# Substitutions in a minibinder against a CheB-type methylesterase domain

The target was the CheB-type methylesterase domain of protein-glutamate methylesterase/protein-glutamine glutaminase 3 from Anaeromyxobacter dehalogenans.

Target sequence: DVPRGRVVAVAASTGGPAALQRILARLPAALPAPLLVVQHIALGFAEGFARWLASAGPLPARVARDGLLLEPGVVHVAPDDRHLGVSADGTRATVTDAAPVGGFRPSGTPLFRSVAAAYGAGAVGVILSGMGRDGVEGLADLRRAGGRVVAQEAASCAVDGMPGAARAAGLADAVLAPDAIADRLALWLRR

Starting binder: RSPAARARLRRESERLMAEFRARIAELERLIARVGPDGPEGRAASREIRSLESQIATVAGTIKQ

The predicted pose of the binder on its target:
Amino acid sequence: DVPRGRVVAVAASTGGPAALQRILARLPAALPAPLLVVQHIALGFAEGFARWLASAGPLPARVARDGLLLEPGVVHVAPDDRHLGVSADGTRATVTDAAPVGGFRPSGTPLFRSVAAAYGAGAVGVILSGMGRDGVEGLADLRRAGGRVVAQEAASCAVDGMPGAARAAGLADAVLAPDAIADRLALWLRR
Amino acid sequence: RSPAARARLRRESERLMAEFRARIAELERLIARVGPDGPEGRAASREIRSLESQIATVAGTIKQ
Repeated sequence: DVPRGRVVAVAASTGGPAALQRILARLPAALPAPLLVVQHIALGFAEGFARWLASAGPLPARVARDGLLLEPGVVHVAPDDRHLGVSADGTRATVTDAAPVGGFRPSGTPLFRSVAAAYGAGAVGVILSGMGRDGVEGLADLRRAGGRVVAQEAASCAVDGMPGAARAAGLADAVLAPDAIADRLALWLRR
Repeated sequence: RSPAARARLRRESERLMAEFRARIAELERLIARVGPDGPEGRAASREIRSLESQIATVAGTIKQ
């Protein structure tokens, strides 16, 4: 079973693949939490992207399916043109076709809201390089639920829109480059 | 990083970039058919720019 009470949720857009590659290459193989990833990417590429993420480091990665059991140390990528979340008890992925959020499906906001509701203080939200502000409202909910937030630092971003917006809103508990994000996740998940 | 792990990352990166390039070629053909200035052409142009950006970021990961 997934170790109860911990999850990592990630939202990324332009420059996200590079940041994710660095993070995943550095995370330990025995990470005690599932990772859920929303990456804004052109329609039809979710499978290829998941395969590529699996090649980045020691963690397996797959495109999420509705109802799939969330296991520690596994990366779950949002499917094309669907929203990714977690079940109310936190044990399974949810995949829904609700309307786009701010023009995005998948969107980081419903992902962050979902993990906030299911995991509370056990949730960690990560917002990476990307244009716009997708995910920021969800991070506010995640932080209100007691979860922790990491935003990618500006100098390491290809586009400092999404993490910049999270920082400007006062939501980040840590502001870090990708390698340091990996180290911080490993530290925070040991609780 | 082991040499095998670096090789796998390179192979999967090249595969993903090839998929992006194939989609760009499809979109360029669409633009040639429908013109660049209508709603379909403008949407295709936006997608091409996004795919080119993603190619650049993936290419960066295999160049270290």

All structures and binding effects here were model predictions, so experiments might show something different.

## Phe20His

The candidate with Phe20His was predicted to bind far less avidly than the incumbent, at this point the starting design. Phe20, in the binder's first helix, had rested against the target's loop residues Ile41 and Phe45, whereas histidine kept only Phe45. The binder's Leu16 also lost touch with target Gly48, although its Thr57 picked up target Gly15. A smaller, polar ring was probably a poor match for this greasy patch.

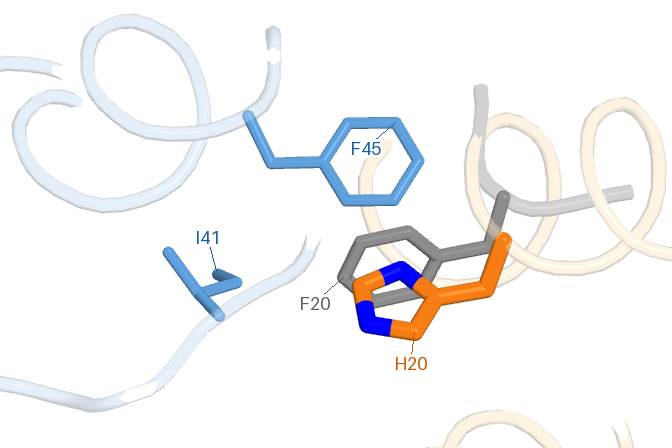
Phe20His beside target Ile41 and Phe45, with the old side chain gray, the new one orange and target residues blue. Here and below, any dashes link polar atoms that lie close in one sampled model; only those that persist from model to model count as bonds in the text.

## Val58Ser

Modeling Val58Ser suggested that it severely impaired binding. From the second helix, Val58 had packed against the target's Trp52, while serine left that ring and merely grazed target Pro17. The likely cost was replacing nonpolar cover for the tryptophan with a small hydroxyl group that is unfavorable to bury.

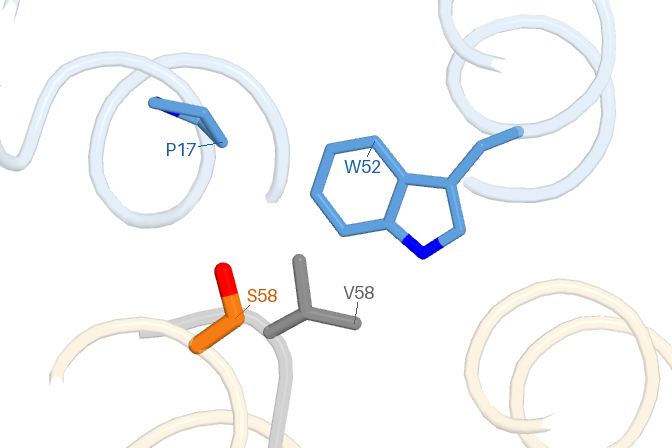
Val58Ser with target Pro17 and Trp52.

## Leu16Tyr

The binder bearing Leu16Tyr performed like the incumbent in the predictions, so leucine stayed. Leu16, in the first helix, lay against target Gly48 and Trp52, and tyrosine extended that footprint to Phe45 and Phe49. Nearby, the binder's Glu12 stopped packing against target Arg51 and Trp52, and its Leu9 traded target Gln21 for Ser55. The ring fitted, but the rearrangement may have offset what it added.

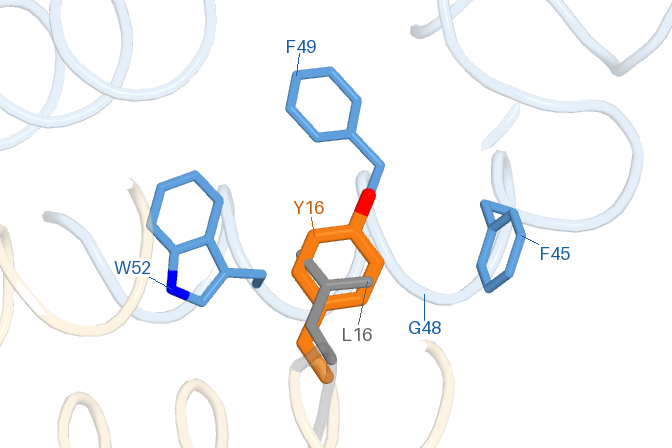
Leu16Tyr among target Phe45, Gly48, Phe49 and Trp52.

## Thr61Asn

With Thr61Asn, the binder was expected to hold the target less tightly than the incumbent did. Thr61, late in the second helix, had nestled against target Ala18, Gln21 and Trp52. Asparagine stayed on Ala18 and formed hydrogen bonds to its backbone and to Gln21, but gave up Trp52. Those bonds, which must compete with water, apparently did not repay the lost packing.

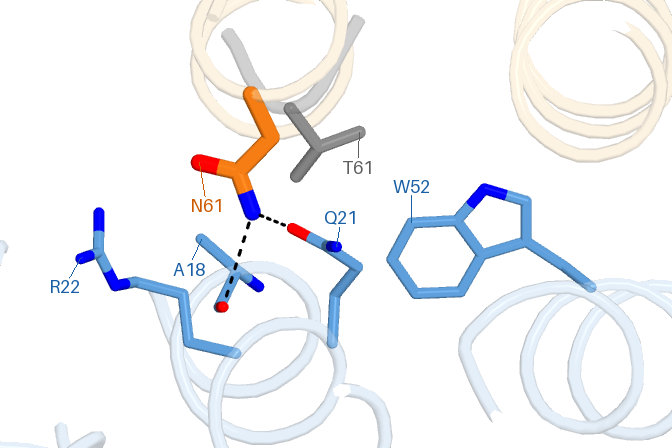
Thr61Asn near target Ala18, Gln21, Arg22 and Trp52.

## Thr57Glu

Thr57Glu appeared to enhance binding in the model, and this candidate became the incumbent. Thr57, in the second helix, had only brushed target Gly15, Pro17 and Ala18. Glutamate packed against Gly15 and Pro17 and made a hydrogen bond to the Gly15 backbone. Its extra reach probably mattered, bringing a carboxylate to where a target loop runs into a helix, the kind of site that often offers unpaired backbone NH groups.

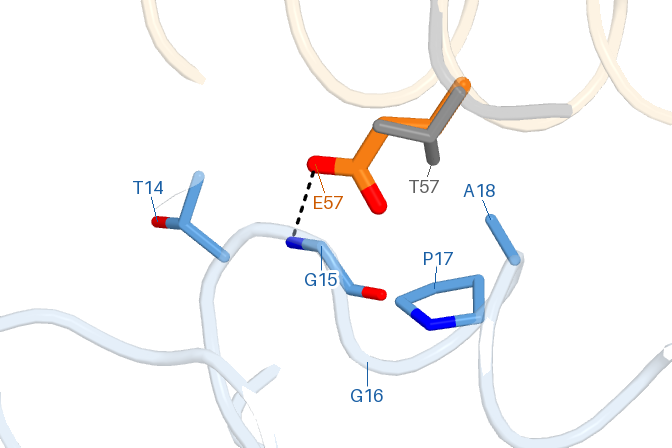
Thr57Glu beside target Thr14, Gly15, Gly16, Pro17 and Ala18.

## Arg1His

The candidate carrying Arg1His was computed to be on a par with the new incumbent and was not kept. Arg1, in the binder's N-terminal loop, had leaned on target Gly57, while histidine only skimmed target Ala25. The binder's Glu12 also stopped packing against target Arg51. Neither loss registered, suggesting that the terminus contributed little.

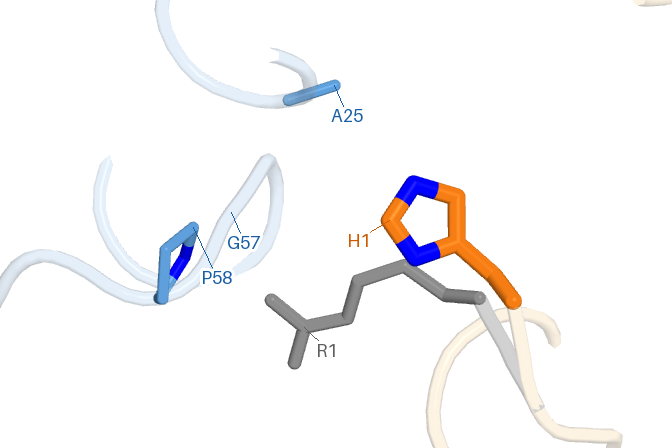
Arg1His near target Ala25, Gly57 and Pro58.

## Val58Leu

The binder with Val58Leu was predicted to bind about as avidly as the incumbent, which retained valine. Leucine packed against target Trp52 just as valine had, although the binder's Thr61 slipped off target Gln21. Read alongside the serine result, this suggested that position 58 needed a nonpolar side chain reaching the tryptophan, with no reward for an extra carbon.

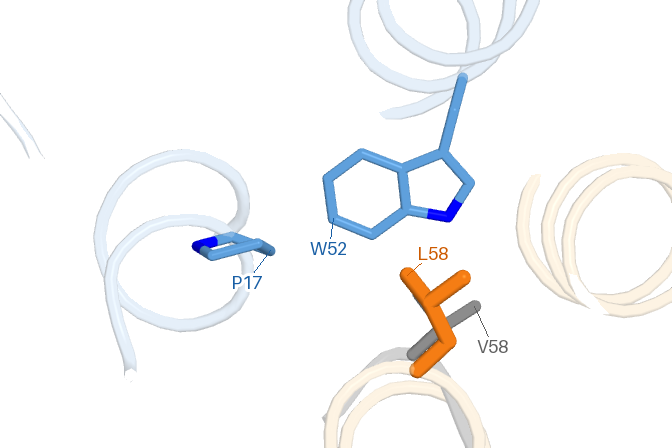
Val58Leu with target Pro17 and Trp52.

## Leu51Arg

In the model, Leu51Arg sharply weakened binding. Leu51, in the second helix, had sat against target Phe45. Arginine kept that contact and added target Ala42, but the binder's Arg23 lost its hydrogen bond to the backbone of target Leu43. A charged group on a hydrophobic patch was probably costly, and it may also have crowded or repelled Arg23.

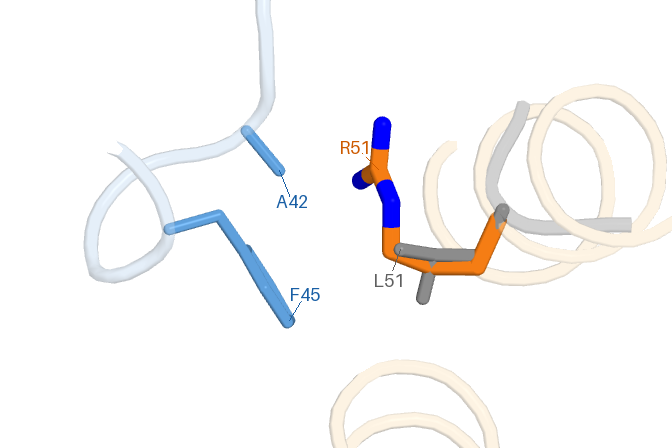
Leu51Arg against target Ala42 and Phe45.

## Leu16Glu

The binder bearing Leu16Glu fell far short of the incumbent in predicted binding. Leucine had covered target Gly48 and Trp52, but with glutamate the model could not settle on a reliable binding arrangement, leaving no new contacts to interpret. Burying a negative charge on that nonpolar surface was a plausible cause.

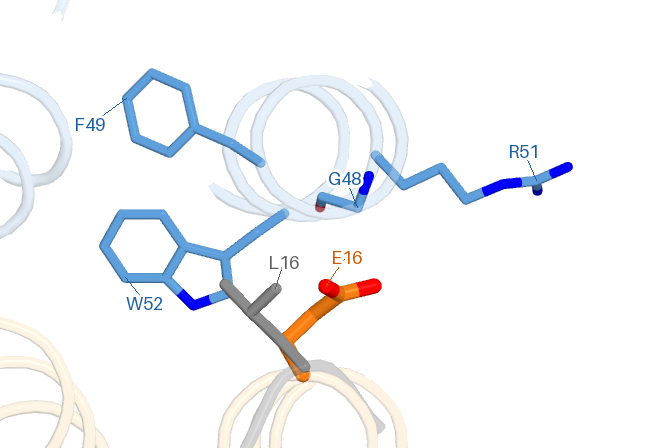
Leu16Glu with target Gly48, Phe49, Arg51 and Trp52.

## Glu12Asp

The candidate with Glu12Asp was expected to bind less avidly than the incumbent. Glu12, in the first helix, lay along target Arg51, Trp52 and Ser55. Aspartate touched the same residues and added a hydrogen bond to Ser55, so the contacts did not explain the decline. Possible reasons were its shorter reach and its weaker tendency to form a helix.

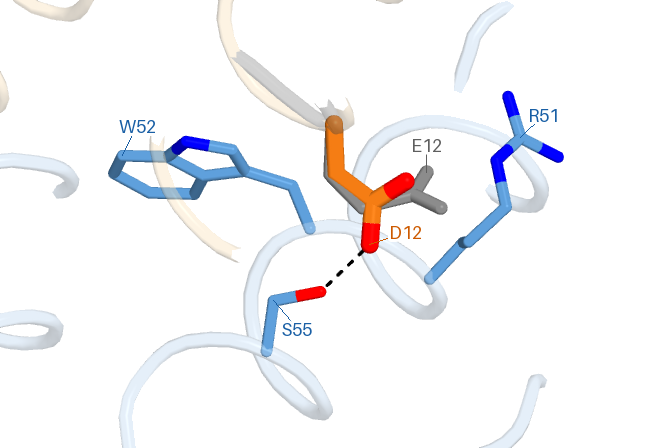
Glu12Asp beside target Arg51, Trp52 and Ser55.

## Glu12Gln

Glu12Gln seemed to leave modeled binding unaffected, and glutamate remained. Glutamine held on to target Trp52 and Ser55 but no longer packed against Arg51. Since removing the charge was tolerated and shortening the side chain was not, length or helix preference probably mattered more here than attraction to the arginine.

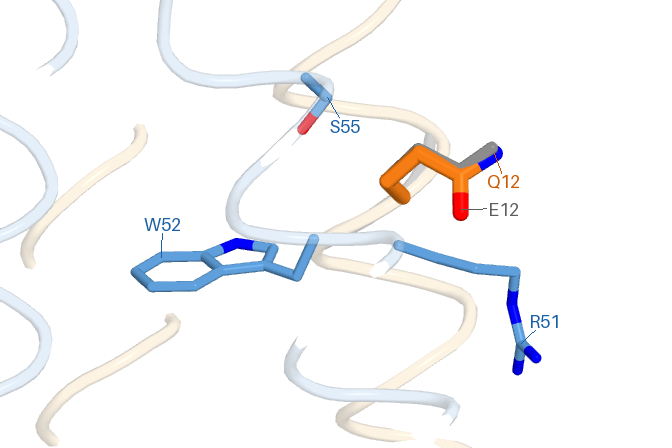
Glu12Gln beside target Arg51, Trp52 and Ser55.

## Leu9Phe

The binder bearing Leu9Phe outperformed the incumbent in the predictions and replaced it, carrying Glu57 along. In the outgoing incumbent, Leu9 in the first helix had touched target Trp52 and Ser55. Phenylalanine kept both and also reached Gln21 and Ala56. The broad ring probably filled the space between these target helices more completely, burying more surface beside the tryptophan.

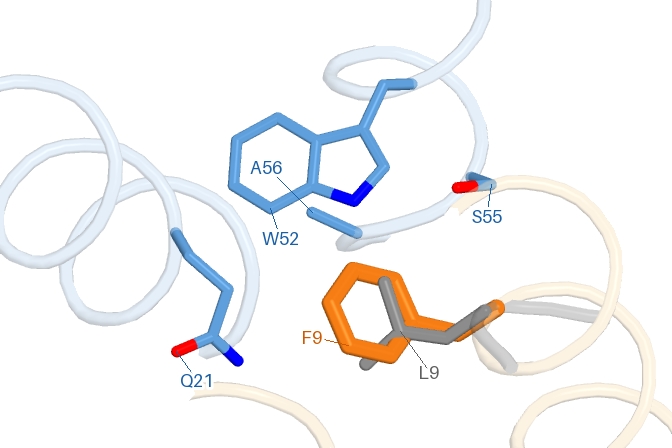
Leu9Phe among target Gln21, Trp52, Ser55 and Ala56.

## Leu16Val

With Leu16Val, the candidate was predicted to bind more weakly than the updated incumbent. Valine still met target Trp52 but lost leucine's contact with Gly48, and the binder's Arg15 came away from target Arg51. A glycine leaves a hollow on a helix surface, and valine was probably too short to fill it.

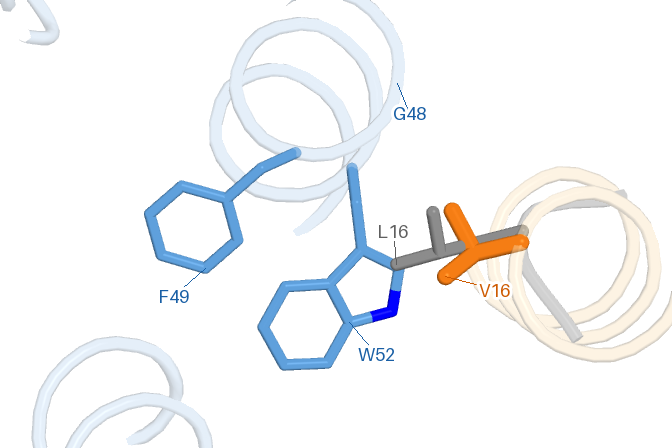
Leu16Val near target Gly48, Phe49 and Trp52.

## Leu16Phe

Modeled binding appeared essentially unchanged by Leu16Phe, which was not adopted. Like tyrosine, phenylalanine added target Phe45 and Phe49 to leucine's Gly48 and Trp52. The binder's Glu57 gained packing against target Gly15 and Ala18, plus a hydrogen bond to the Ala18 backbone, while its Glu12 lost target Trp52. Leucine had apparently supplied most of the useful nonpolar coverage already.

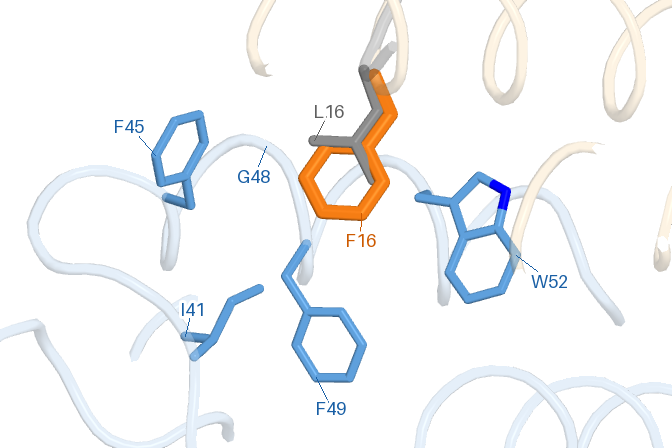
Leu16Phe among target Ile41, Phe45, Gly48, Phe49 and Trp52.

## Ser53Ile

The binder bearing Ser53Ile matched the incumbent in predicted binding, and serine stayed. Ser53, in the second helix, had no consistent contact with the target, and isoleucine came only into glancing contact with target Thr14. With so little surface to bury, a hydrophobic side chain presumably had little to offer.

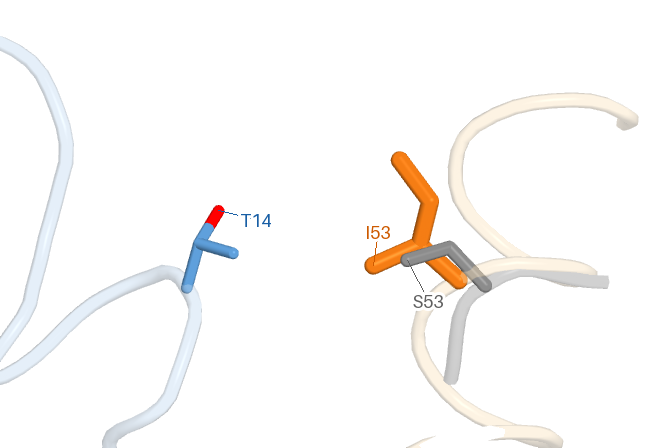
Ser53Ile near target Thr14.

## Arg1Met

The candidate with Arg1Met was expected to bind about as well as the incumbent and went no further. Arg1 had no stable target contact in this incumbent. Methionine settled against target Ala56, and the binder's Arg8 gained a hydrogen bond to the backbone of target Ala54. As with histidine, contacts made from the presumably mobile terminus seemed to count for little.

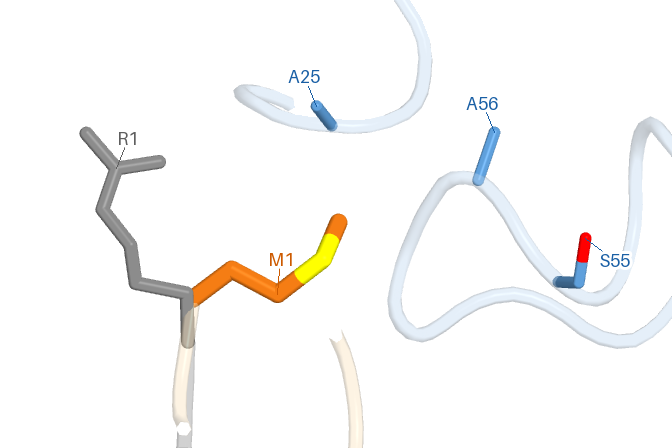
Arg1Met near target Ala25, Ser55 and Ala56.

## Ala22Arg

Ala22Arg had no apparent effect on binding in the model, so alanine was retained. Neither residue made a lasting target contact from this spot in the first helix. Both suit a helix, and the added charge probably just faced solvent.

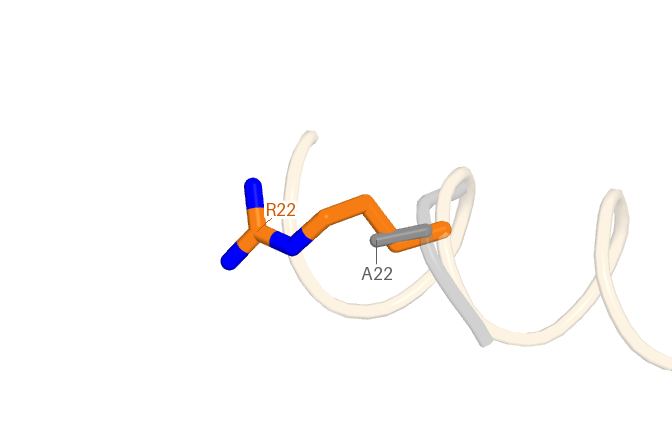
Ala22Arg, with no target residue close enough to be drawn.

## Leu16Asn

The binder bearing Leu16Asn underperformed the incumbent in the predictions. Asparagine stayed against target Gly48 and hydrogen-bonded to its backbone, but lost leucine's contact with Trp52. The binder's Arg15 also left target Arg51, while its Glu57 made the same gains seen with Leu16Phe. As at position 61, new polar contacts apparently could not replace packing on the tryptophan.

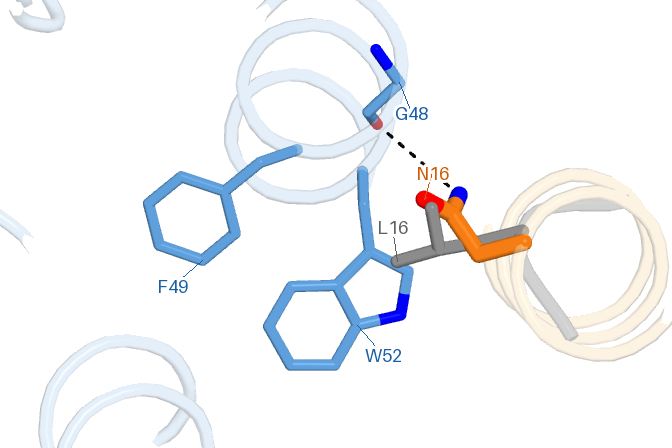
Leu16Asn near target Gly48, Phe49 and Trp52.

## The final design

The best design overall carried Thr57Glu and Leu9Phe. It was predicted to bind far better than the starting binder, with a confidently modeled interface.

Final binder: RSPAARARFRRESERLMAEFRARIAELERLIARVGPDGPEGRAASREIRSLESQIAEVAGTIKQ

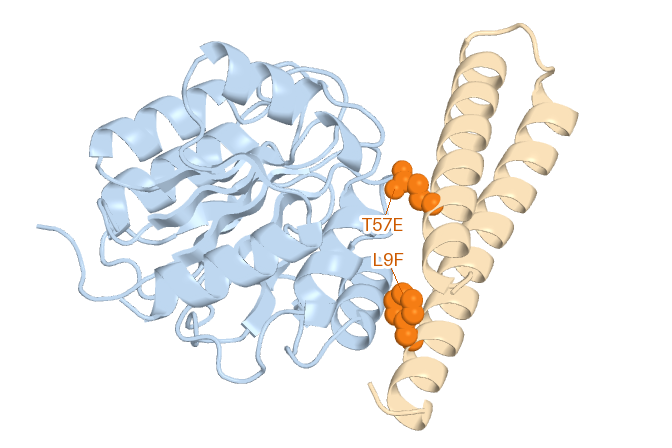
The whole final complex, with the target pale blue, the binder pale orange and the side chains that differ from the start shown as orange spheres.

## What this target wanted from a binder

Above all, the predictions favored close packing around target Trp52. On the binder, that meant phenylalanine over leucine at position 9, a large hydrophobic residue at 16 (leucine, phenylalanine or tyrosine), valine or leucine at 58, and threonine over asparagine at 61. At position 12, glutamate and glutamine both served, while the shorter aspartate fared worse.

Around target Phe45, the predictions favored keeping the binder's Phe20 and Leu51 nonpolar. The polar gain came from Glu57, which reached the backbone of target Gly15. The final model also had hydrogen bonds from binder Ser13 to target Trp52 and from binder Arg23 to the target Leu43 backbone, plus a salt bridge from binder Glu19 to target Arg51, though those binder positions were never varied.

Substitutions at binder positions 1, 22 and 53 made little predicted difference. The changes to avoid, according to the predictions, were placing charged or polar groups on the nonpolar patches, shortening side chains that already fitted, and trading packing on Trp52 for a hydrogen bond.